# Fitting a helical minibinder to a DUF493 domain

A helix that lies across β-strands has to cover greasy side chains while leaving nearby charges and exposed backbone groups with partners or access to water. That is the problem posed by this site on a DUF493 domain-containing protein from Lentisphaerota, where strands, loops and a helix together offer a mix of nonpolar and charged surface.

The target sequence, which may be one domain of the protein, is: MVHQPHNEQQLQFPLLWHGRLLTVAPGDDVAAAVEGIYGGMQLADGVIKRGRSSSGGKYQSWELHAQLPDRATMLALFAALEAIPGVKMLL

The starting binder, 92 residues long, is: DDDDENIIQLQLLRIDLQITKLKKMFDAIKDSASKKEAKELKKLFKIVQRIYKRLDKNPDDDEEEIDKWFDIIVDALMNVEDLAEAILEKKD

Predicted starting complex, target first:
């Protein structure tokens, strides 16, 4: 079998996640929304930092870090982050 | 070692998801894009694919180097969003 890039079932937990969030700019409410989600899921070590803006200034990137204890928490976190108004992508 | 590879594996899975979404988006807007816009989208997509392949082949690269490549992918994806939005706004 050739390599399959969708081997998410093989992820091992706990997992230190380093991700990126892309939102419409300026995204002034994004950090508070993410911190609220972290708190609601008891991810006390979760981090969000503002990254670079797009060259046209329409989009803002964010650096996200969290220790993910299990797959259910990862999936719930990603769904909640993607539901934040103005989110375009989650990496 | 295992922890480092675990982190990059999740990053690669997420990037691959976006590559798949981009291919679908390109098919949906290709007839609306000018030659110049289509060329620029293709260029940005190639940057993402090349870096994805490099990260996949080099999971042991230095953490700062991996973050640098990941930032370049993020910049390229933001520029794709800018350009795709501009293409679609011209149609309405």
């Amino acid at each position: 079998m050739v390599h399959q890039p969708h081997n998410e079932q093989q992820l091992q937990f706990p997992l230190l996640w380093h991700g990126r969030l892309l939102t419409v700019a300026p995204g002034d409410d994004v950090a508070a929304a993410v911190e609220g989600i972290y708190g609601g899921m008891q991810l006390a070590d979760g981090v969000i930092k503002r990254g670079r803006s797009s060259s046209g200034g329409k989009y803002q990137s964010w650096e996200l870090h969290a220790q993910l204890p299990d797959r259910a928490t990862m999936l719930a976190l990603f769904a909640a982050l993607e539901a934040i108004p103005g989110v375009k992508m989650l990496l | 070692d295992d922890d480092d590879e675990n982190i990059i594996q999740l990053q690669l899975l997420r990037i691959d998801l976006q590559i798949t979404k981009l291919k679908k988006m390109f098919d949906a807007i290709k007839d609306s894009a000018s030659k110049k816009e289509a060329k620029e989208l293709k260029k940005l997509f190639k940057i993402v694919q090349r870096i994805y392949k490099r990260l996949d082949k080099n999971p042991d690269d230095d953490e700062e180097e991996i973050d640098k490549w990941f930032d370049i992918i993020v910049d390229a994806l933001m520029n794709v969003e800018d350009l795709a939005e501009a293409i679609l706004e011209k149609k309405d």

The binder meets the site with helices 1 and 3. Each mutant is made from the parent sequence, meaning the best design so far, and compared with it. All structures and binding outcomes here come from computation, and none has been measured.

## L10P

L10P is predicted to leave the binder's hold on the target far looser. Leu10, in helix 1, nestles among the target's Leu11, Leu15, Trp17, Met74 and Phe78. Proline no longer reaches Phe78, and binder Ile7 loses target Leu16 and His18. Proline also lacks the backbone NH a helix needs, so local distortion probably compounds the poorer fit. The change is dropped.

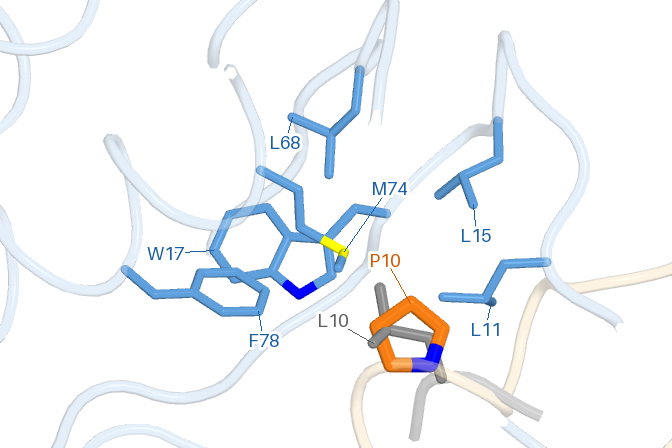
L10P near target Leu15, Trp17, Met74 and Phe78, with the old side chain gray, the new one orange and target residues blue. In every panel, a dashed line is a polar contact in that particular model; the description keeps to bonds found in a majority of the models.

## R14W, D67E and L77V

In the mutant with R14W, D67E and L77V, modelled binding is far weaker than in the parent sequence. Arg14 in helix 1 normally lies against target Phe78, Leu90 and Leu91, pairs with Glu82 and hydrogen-bonds to the Leu90 backbone. In helix 3, Asp67 grazes target Arg20, and Leu77 covers Met89 and Leu91. The mutant cannot be placed on the target with confidence, so its contacts are unknown. Losing arginine's charge is one plausible cause, and the set is discarded.

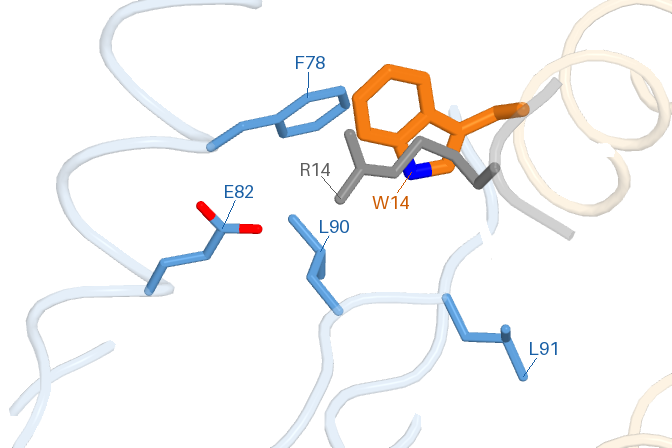
R14W with target Phe78, Glu82, Leu90 and Leu91.

## E81L

If E81L were made, binding would probably improve. Glu81 in helix 3 holds a carboxylate against the target's Tyr59 and Met89, neither of which offsets its charge. Leucine keeps these neighbours and adds target Lys88. A hydrocarbon side chain likely suits this patch because it is cheaper to remove from water. Elsewhere, binder Gln18 gains a hydrogen bond to the target's Leu90 backbone. This mutant becomes the parent sequence.

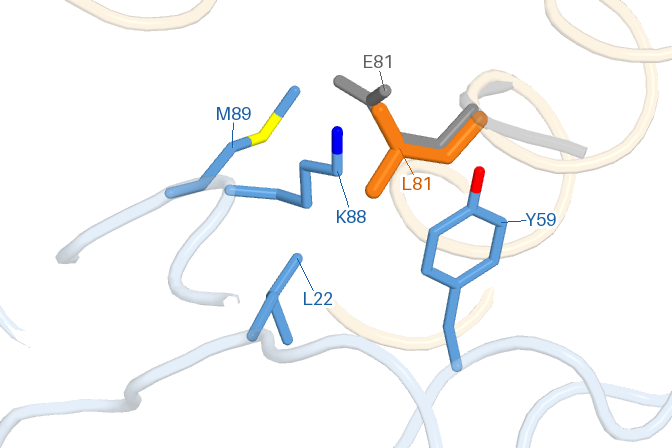
E81L with target Leu22, Tyr59, Lys88 and Met89.

## Q18W, D67E and F70M

The predicted outcome for Q18W, D67E and F70M is a gain over the parent sequence. Trp18 in helix 1 retains glutamine's contacts with target Met89, Leu91 and the Leu90 backbone. In helix 3, the longer Glu67 trades a hydrogen bond with target His18 for a salt bridge to Arg20, which its backbone also engages. Met70 stays against Arg20 but gives up the phenylalanine's contact with Leu91. No change can be credited separately, and all three are carried forward.

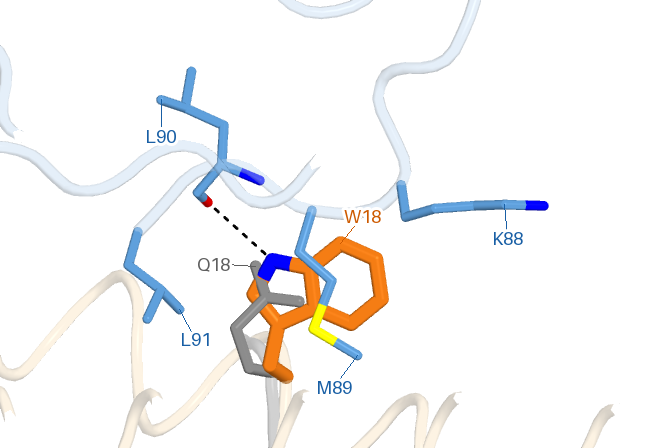
Q18W with target Lys88, Met89, Leu90 and Leu91.

## L10F, E67L and D82G

Binding under L10F, E67L and D82G is predicted to be impaired. Phe10 keeps target Trp17 and Phe78 and reaches Leu91, but loses Leu11, Leu15 and Met74, suggesting that a flat ring fits less well than branched leucine. Leu67 cannot form the salt bridge to target Arg20. Gly82 in helix 3 all but loses target Tyr59, and glycine tends to destabilize helices. Any of these could contribute, and none is kept.

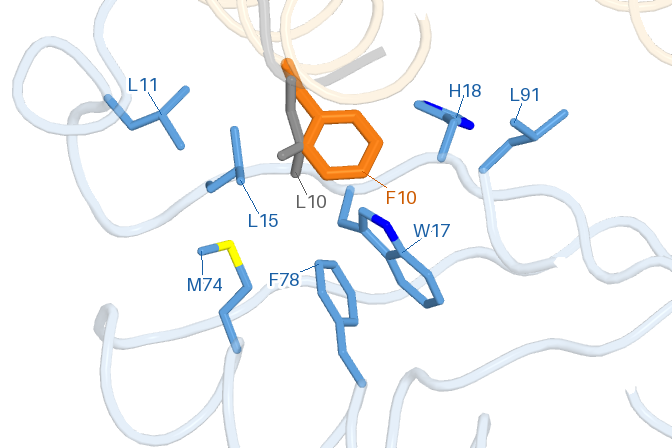
L10F with target Leu11, Leu15, Trp17, Met74, Phe78 and Leu91.

## E85D

Here's what E85D does in the model: it keeps affinity about the same. Glu85 in helix 3 hydrogen-bonds to target Tyr59. The shorter aspartate still makes that bond and also rests against the tyrosine, so either length seems to serve. The parent sequence keeps Glu85.

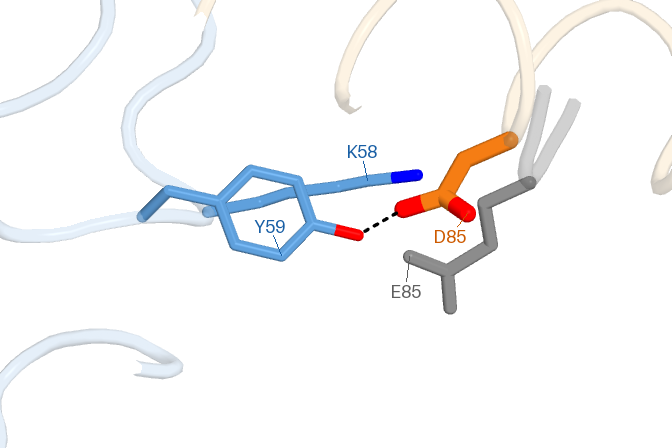
E85D with target Lys58 and Tyr59.

## N6Q, R14Y and E67T

Together, N6Q, R14Y and E67T leave the predicted hold looser. Gln6 in helix 1 reproduces asparagine's contacts with target Gln12 and Leu15. Tyr14 covers target Phe78, Leu90 and Leu91, but forfeits both the Glu82 salt bridge and the hydrogen bond to the Leu90 backbone. Thr67 retains only its backbone bond to target Arg20. Nonpolar contact may be a poor substitute for arginine's polar bonds, though that change is not isolated. The mutant is set aside.

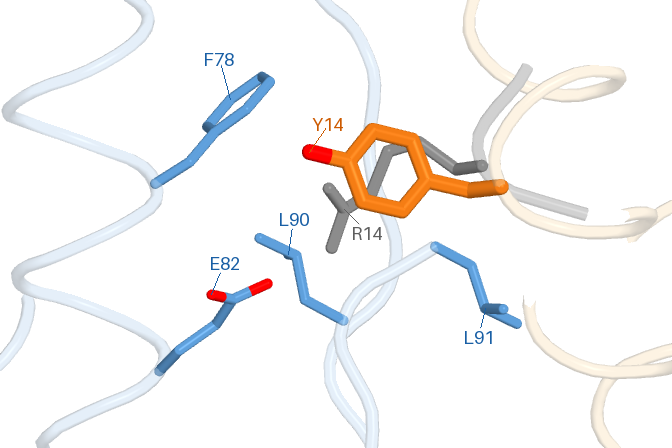
R14Y with target Phe78, Glu82, Leu90 and Leu91.

## Q9S, L13F and W18Y

In the mutant with Q9S, L13F and W18Y, all in helix 1, computed binding is weaker than in the parent sequence. Ser9, like glutamine, only skims the target's N-terminal segment, and Phe13 meets target Glu8 as leucine does. Tyr18 keeps tryptophan's partners and adds a hydrogen bond to target Glu82. Binder Leu10 does slip off target Leu15, but the contacts offer no clear explanation. The parent sequence stands.

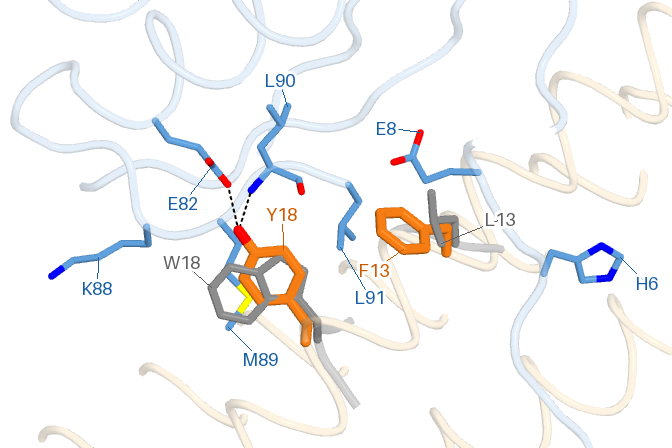
W18Y and L13F with target Glu8, Glu82, Met89, Leu90 and Leu91.

## L13Q, D71E and V74L

If L13Q, D71E and V74L were made, binding would probably be compromised. Gln13 loses leucine's contact with target Glu8. In helix 3, Glu71 adds a salt bridge to target Arg52 alongside the one to Arg20. Yet Leu74 only brushes the target, whereas valine sits snugly on Arg20 and Leu22, and binder Met78 loses target Ser53 and Tyr59. The larger side chains may prop the helix away from the strands. These changes are dropped.

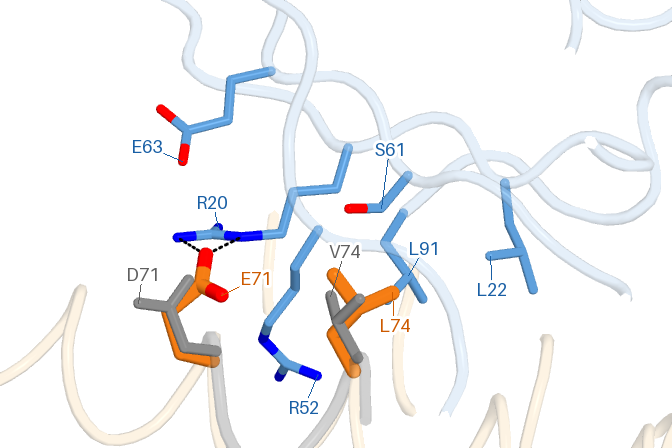
D71E and V74L with target Arg20, Leu22, Arg52, Ser61 and Glu63.

## E67S

Against the parent sequence, the predicted outcome for E67S is a wash. Serine replaces glutamate's salt bridge and backbone bond to target Arg20 with a hydrogen bond to the same residue. The charge thus seems dispensable, which suggests that the earlier L10F and R14Y mutants suffer from something besides losing it. Glu67 stays.

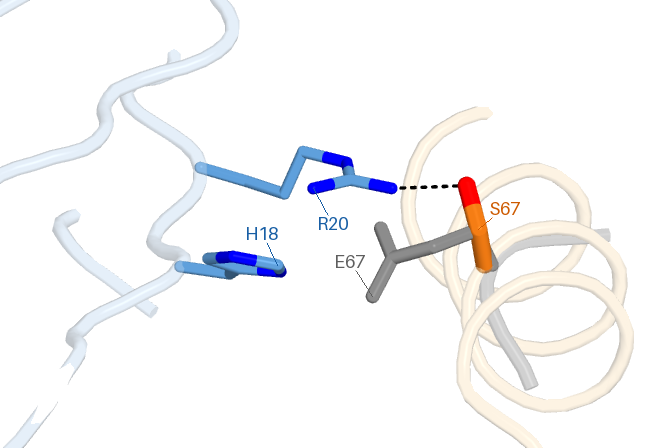
E67S with target His18 and Arg20.

## S32L, D56F and L81M

Binding under S32L, D56F and L81M is predicted to be preserved. Position 32 in helix 1 has no lasting target contact with either side chain. Phe56 in helix 2 settles against target His6, which aspartate only grazes. Met81 keeps leucine's partners and reaches target Leu22, consistent with this patch accepting more than one nonpolar shape. With no clear gain, the parent sequence is retained.

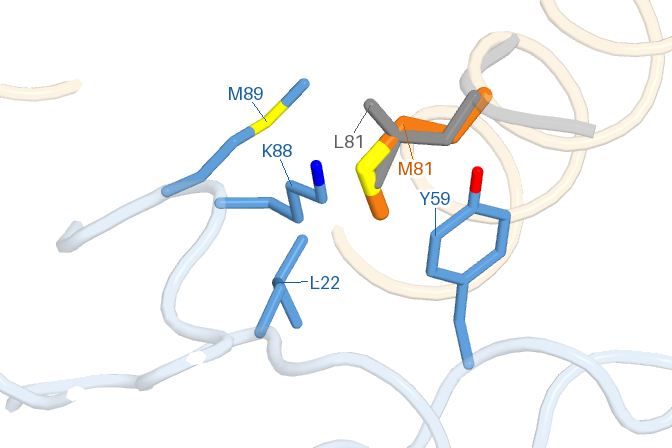
L81M with target Leu22, Tyr59, Lys88 and Met89.

## L10K, R14I and D82M

Here's what L10K, R14I and D82M do: they sharply lower predicted affinity. Of leucine's nonpolar partners on the target, Lys10 keeps only Trp17. Ile14 touches only target Leu91, without arginine's salt bridge or hydrogen bond. Met82 keeps target Tyr59 and adds Ser55. The likely trouble is in helix 1, which now offers a charge to a greasy patch and a hydrocarbon near an acid. The set is discarded.

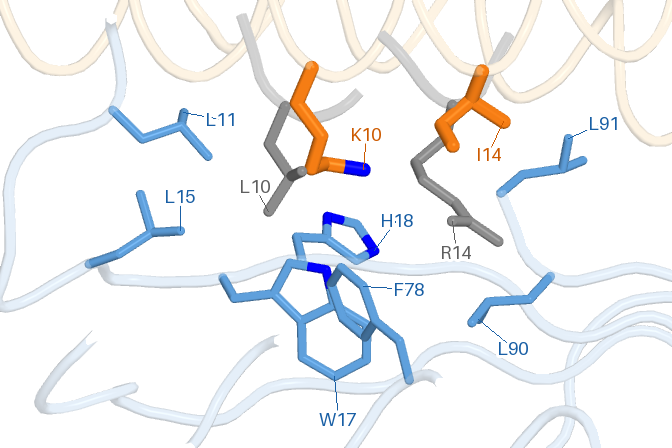
L10K and R14I with target Leu11, Leu15, Trp17, Phe78, Leu90 and Leu91.

## Q9Y

Q9Y leaves the modelled hold about as it was. Gln9 scarcely meets target Gln10 and Leu11, while tyrosine lies against His6, Asn7 and Leu11 and hydrogen-bonds to the Asn7 backbone. Meanwhile, binder Val74 loses target Leu22. The target's N-terminal segment may be too mobile for new contacts there to count for much. Gln9 is retained.

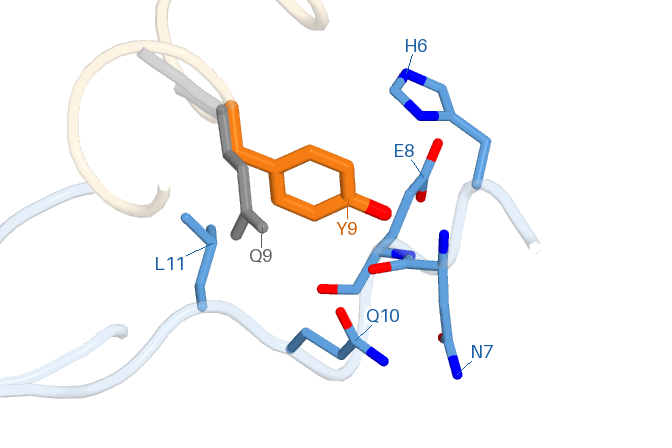
Q9Y with target His6, Asn7, Glu8, Gln10 and Leu11.

## D3N

In the D3N mutant, predicted binding is about as strong as in the parent sequence. Near the start of helix 1, aspartate brushes target Pro14 and asparagine brushes Leu16. Neither is closely engaged, so removing the charge probably matters little. The change is not adopted.

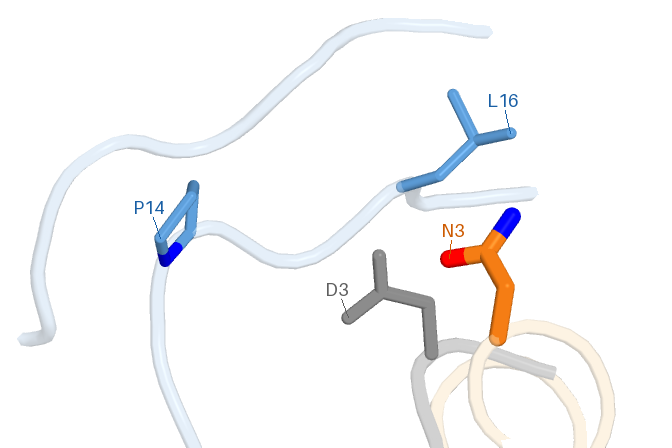
D3N with target Pro14 and Leu16.

## D3N, W18N and M78F

If D3N, W18N and M78F were made, binding would probably improve. Asn3 makes no steady contact. Asn18 keeps tryptophan's contacts with target Met89, Leu91 and the Leu90 backbone despite its smaller size. Phe78 in helix 3 fills methionine's place among target Leu22, Arg52, Ser53, Ser54, Tyr59 and Ser61, and extends to Gln60. Binder Lys21 also gains a salt bridge to target Glu82.

Since D3N alone is neutral, the benefit probably comes from a rigid ring at 78, reduced bulk at 18, or both. This mutant becomes the parent sequence.

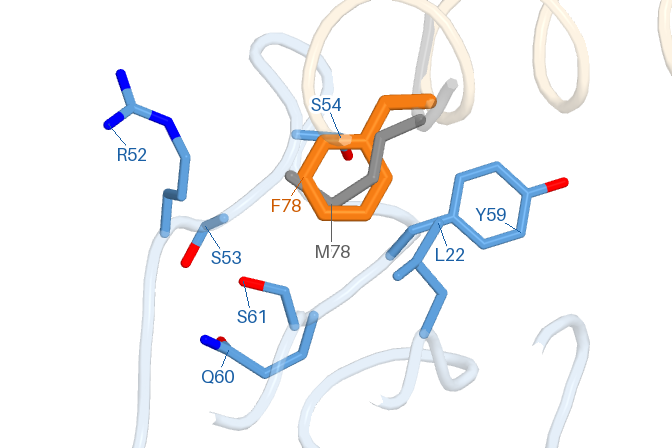
M78F with target Leu22, Arg52, Ser53, Ser54, Tyr59, Gln60 and Ser61.

## E85K

The computed outcome for E85K, compared with the parent sequence, is a wash. Glu85 by now pairs with target Lys58 as well as hydrogen-bonding to Tyr59, and lysine gives up both bonds. Binder Asp82 takes over the salt bridge to Lys58, which may explain why the charge reversal is tolerated. Glu85 stays.

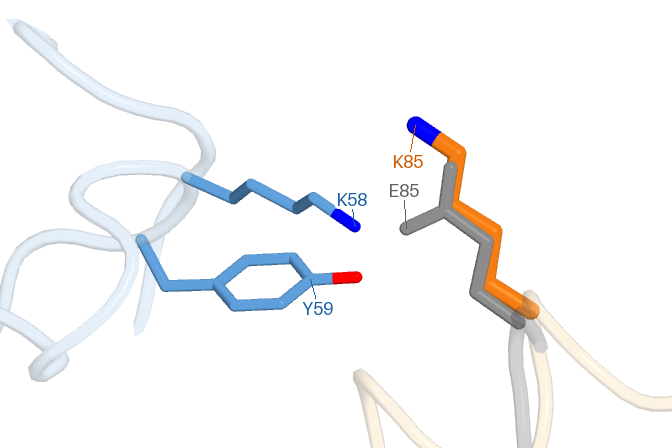
E85K with target Lys58 and Tyr59.

## L10K, R14W and F78Y

Binding under L10K, R14W and F78Y is predicted to be severely impaired. The binder shifts on the target. Lys10 leaves leucine's nonpolar patch for target His18, and Trp14 makes only glancing contacts, with none of arginine's polar bonds. Tyr78 hydrogen-bonds to the target backbone at Arg52 and Ser61 but loses Leu22. The helix 1 changes echo earlier large losses, so tyrosine itself cannot be judged here. None is kept.

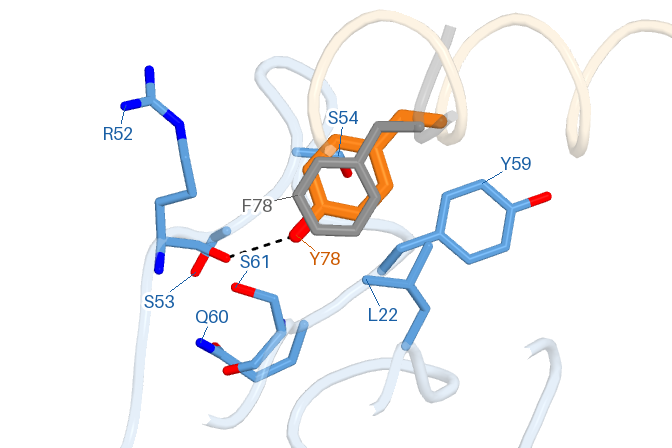
F78Y with target Leu22, Arg52, Ser53, Ser54, Tyr59 and Ser61.

## D16R, D71N and A86D

Here's what D16R, D71N and A86D do to predicted affinity: they leave it about unchanged. Arg16 in helix 1 and Asp86 in helix 3, at previously unengaged positions, graze target His6 and Asn7, and Lys58, respectively. Asn71 loses aspartate's salt bridges to target Arg20 and Arg52, but also its closeness to the like-charged Glu63. Lost attraction and relieved repulsion may roughly cancel. The parent sequence stands.

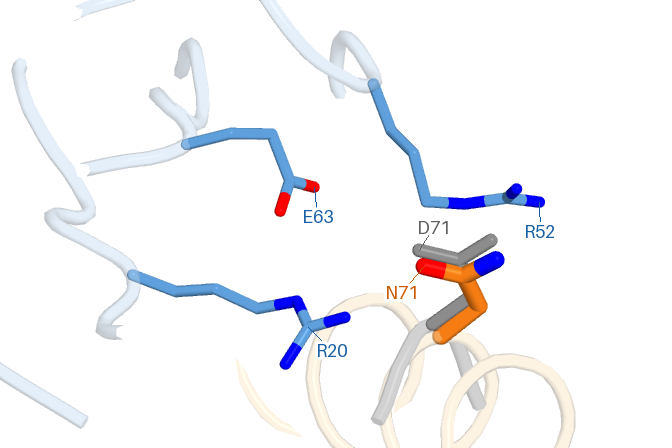
D71N with target Arg20, Arg52 and Glu63.

## Q9Y in a different background

Made in the current parent sequence, Q9Y leaves the predicted hold much as it was. Tyrosine swaps glutamine's faint contact with target Leu11 for packing against His6, while binder Asn6 loses target Leu15. The ring finds different contacts than before, which fits the idea of a mobile target segment. It is not adopted.

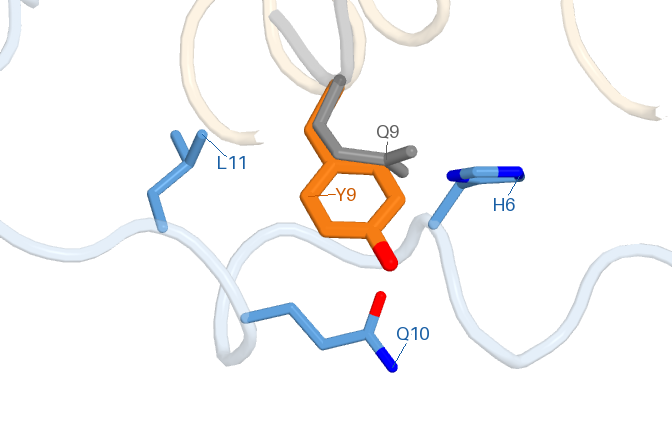
Q9Y with target His6, Gln10 and Leu11.

## What this target wants from a binder

The best design carries D3N, Q18N, D67E, F70M, M78F and E81L relative to the start. Its predicted binding is far better, and its interface is modelled with confidence.

Its sequence is: DDNDENIIQLQLLRIDLNITKLKKMFDAIKDSASKKEAKELKKLFKIVQRIYKRLDKNPDDDEEEIEKWMDIIVDALFNVLDLAEAILEKKD

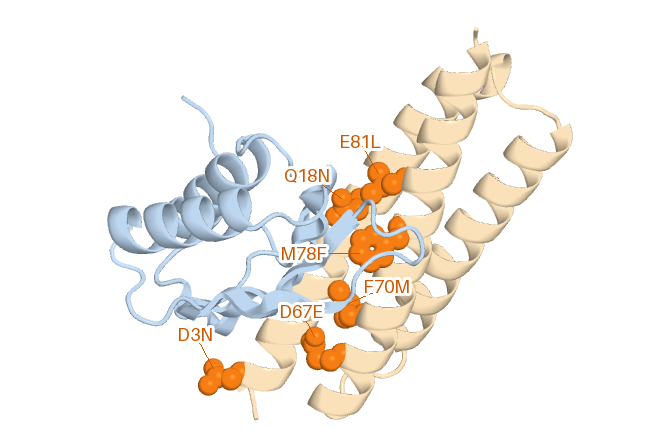
The final complex, with the target pale blue, the binder pale orange and side chains that differ from the start as orange spheres.

In helix 1, the predictions favor leucine at 10, against target Trp17, Met74 and Phe78, and arginine at 14, which combines packing with bonds to target Glu82 and the Leu90 backbone. Every mutant that replaces either fares worse, although only L10P is tested alone. Position 18 can reach that same backbone with a side chain as small as asparagine.

In helix 3, they favor a nonpolar face on the target's strands: compact valine at 74, leucine at 77, phenylalanine at 78, and leucine or perhaps methionine at 81. The evidence is most direct at 81, since the others change only in combination.

The surrounding charges look more negotiable, with individual salt bridges at 67, 71 and 85 apparently expendable. Extra contact with the target's N-terminal segment brings no clear predicted benefit. The models argue for avoiding proline or lysine at 10, an uncharged replacement for Arg14, a carboxylate at 81 and, more tentatively, extra bulk at 74.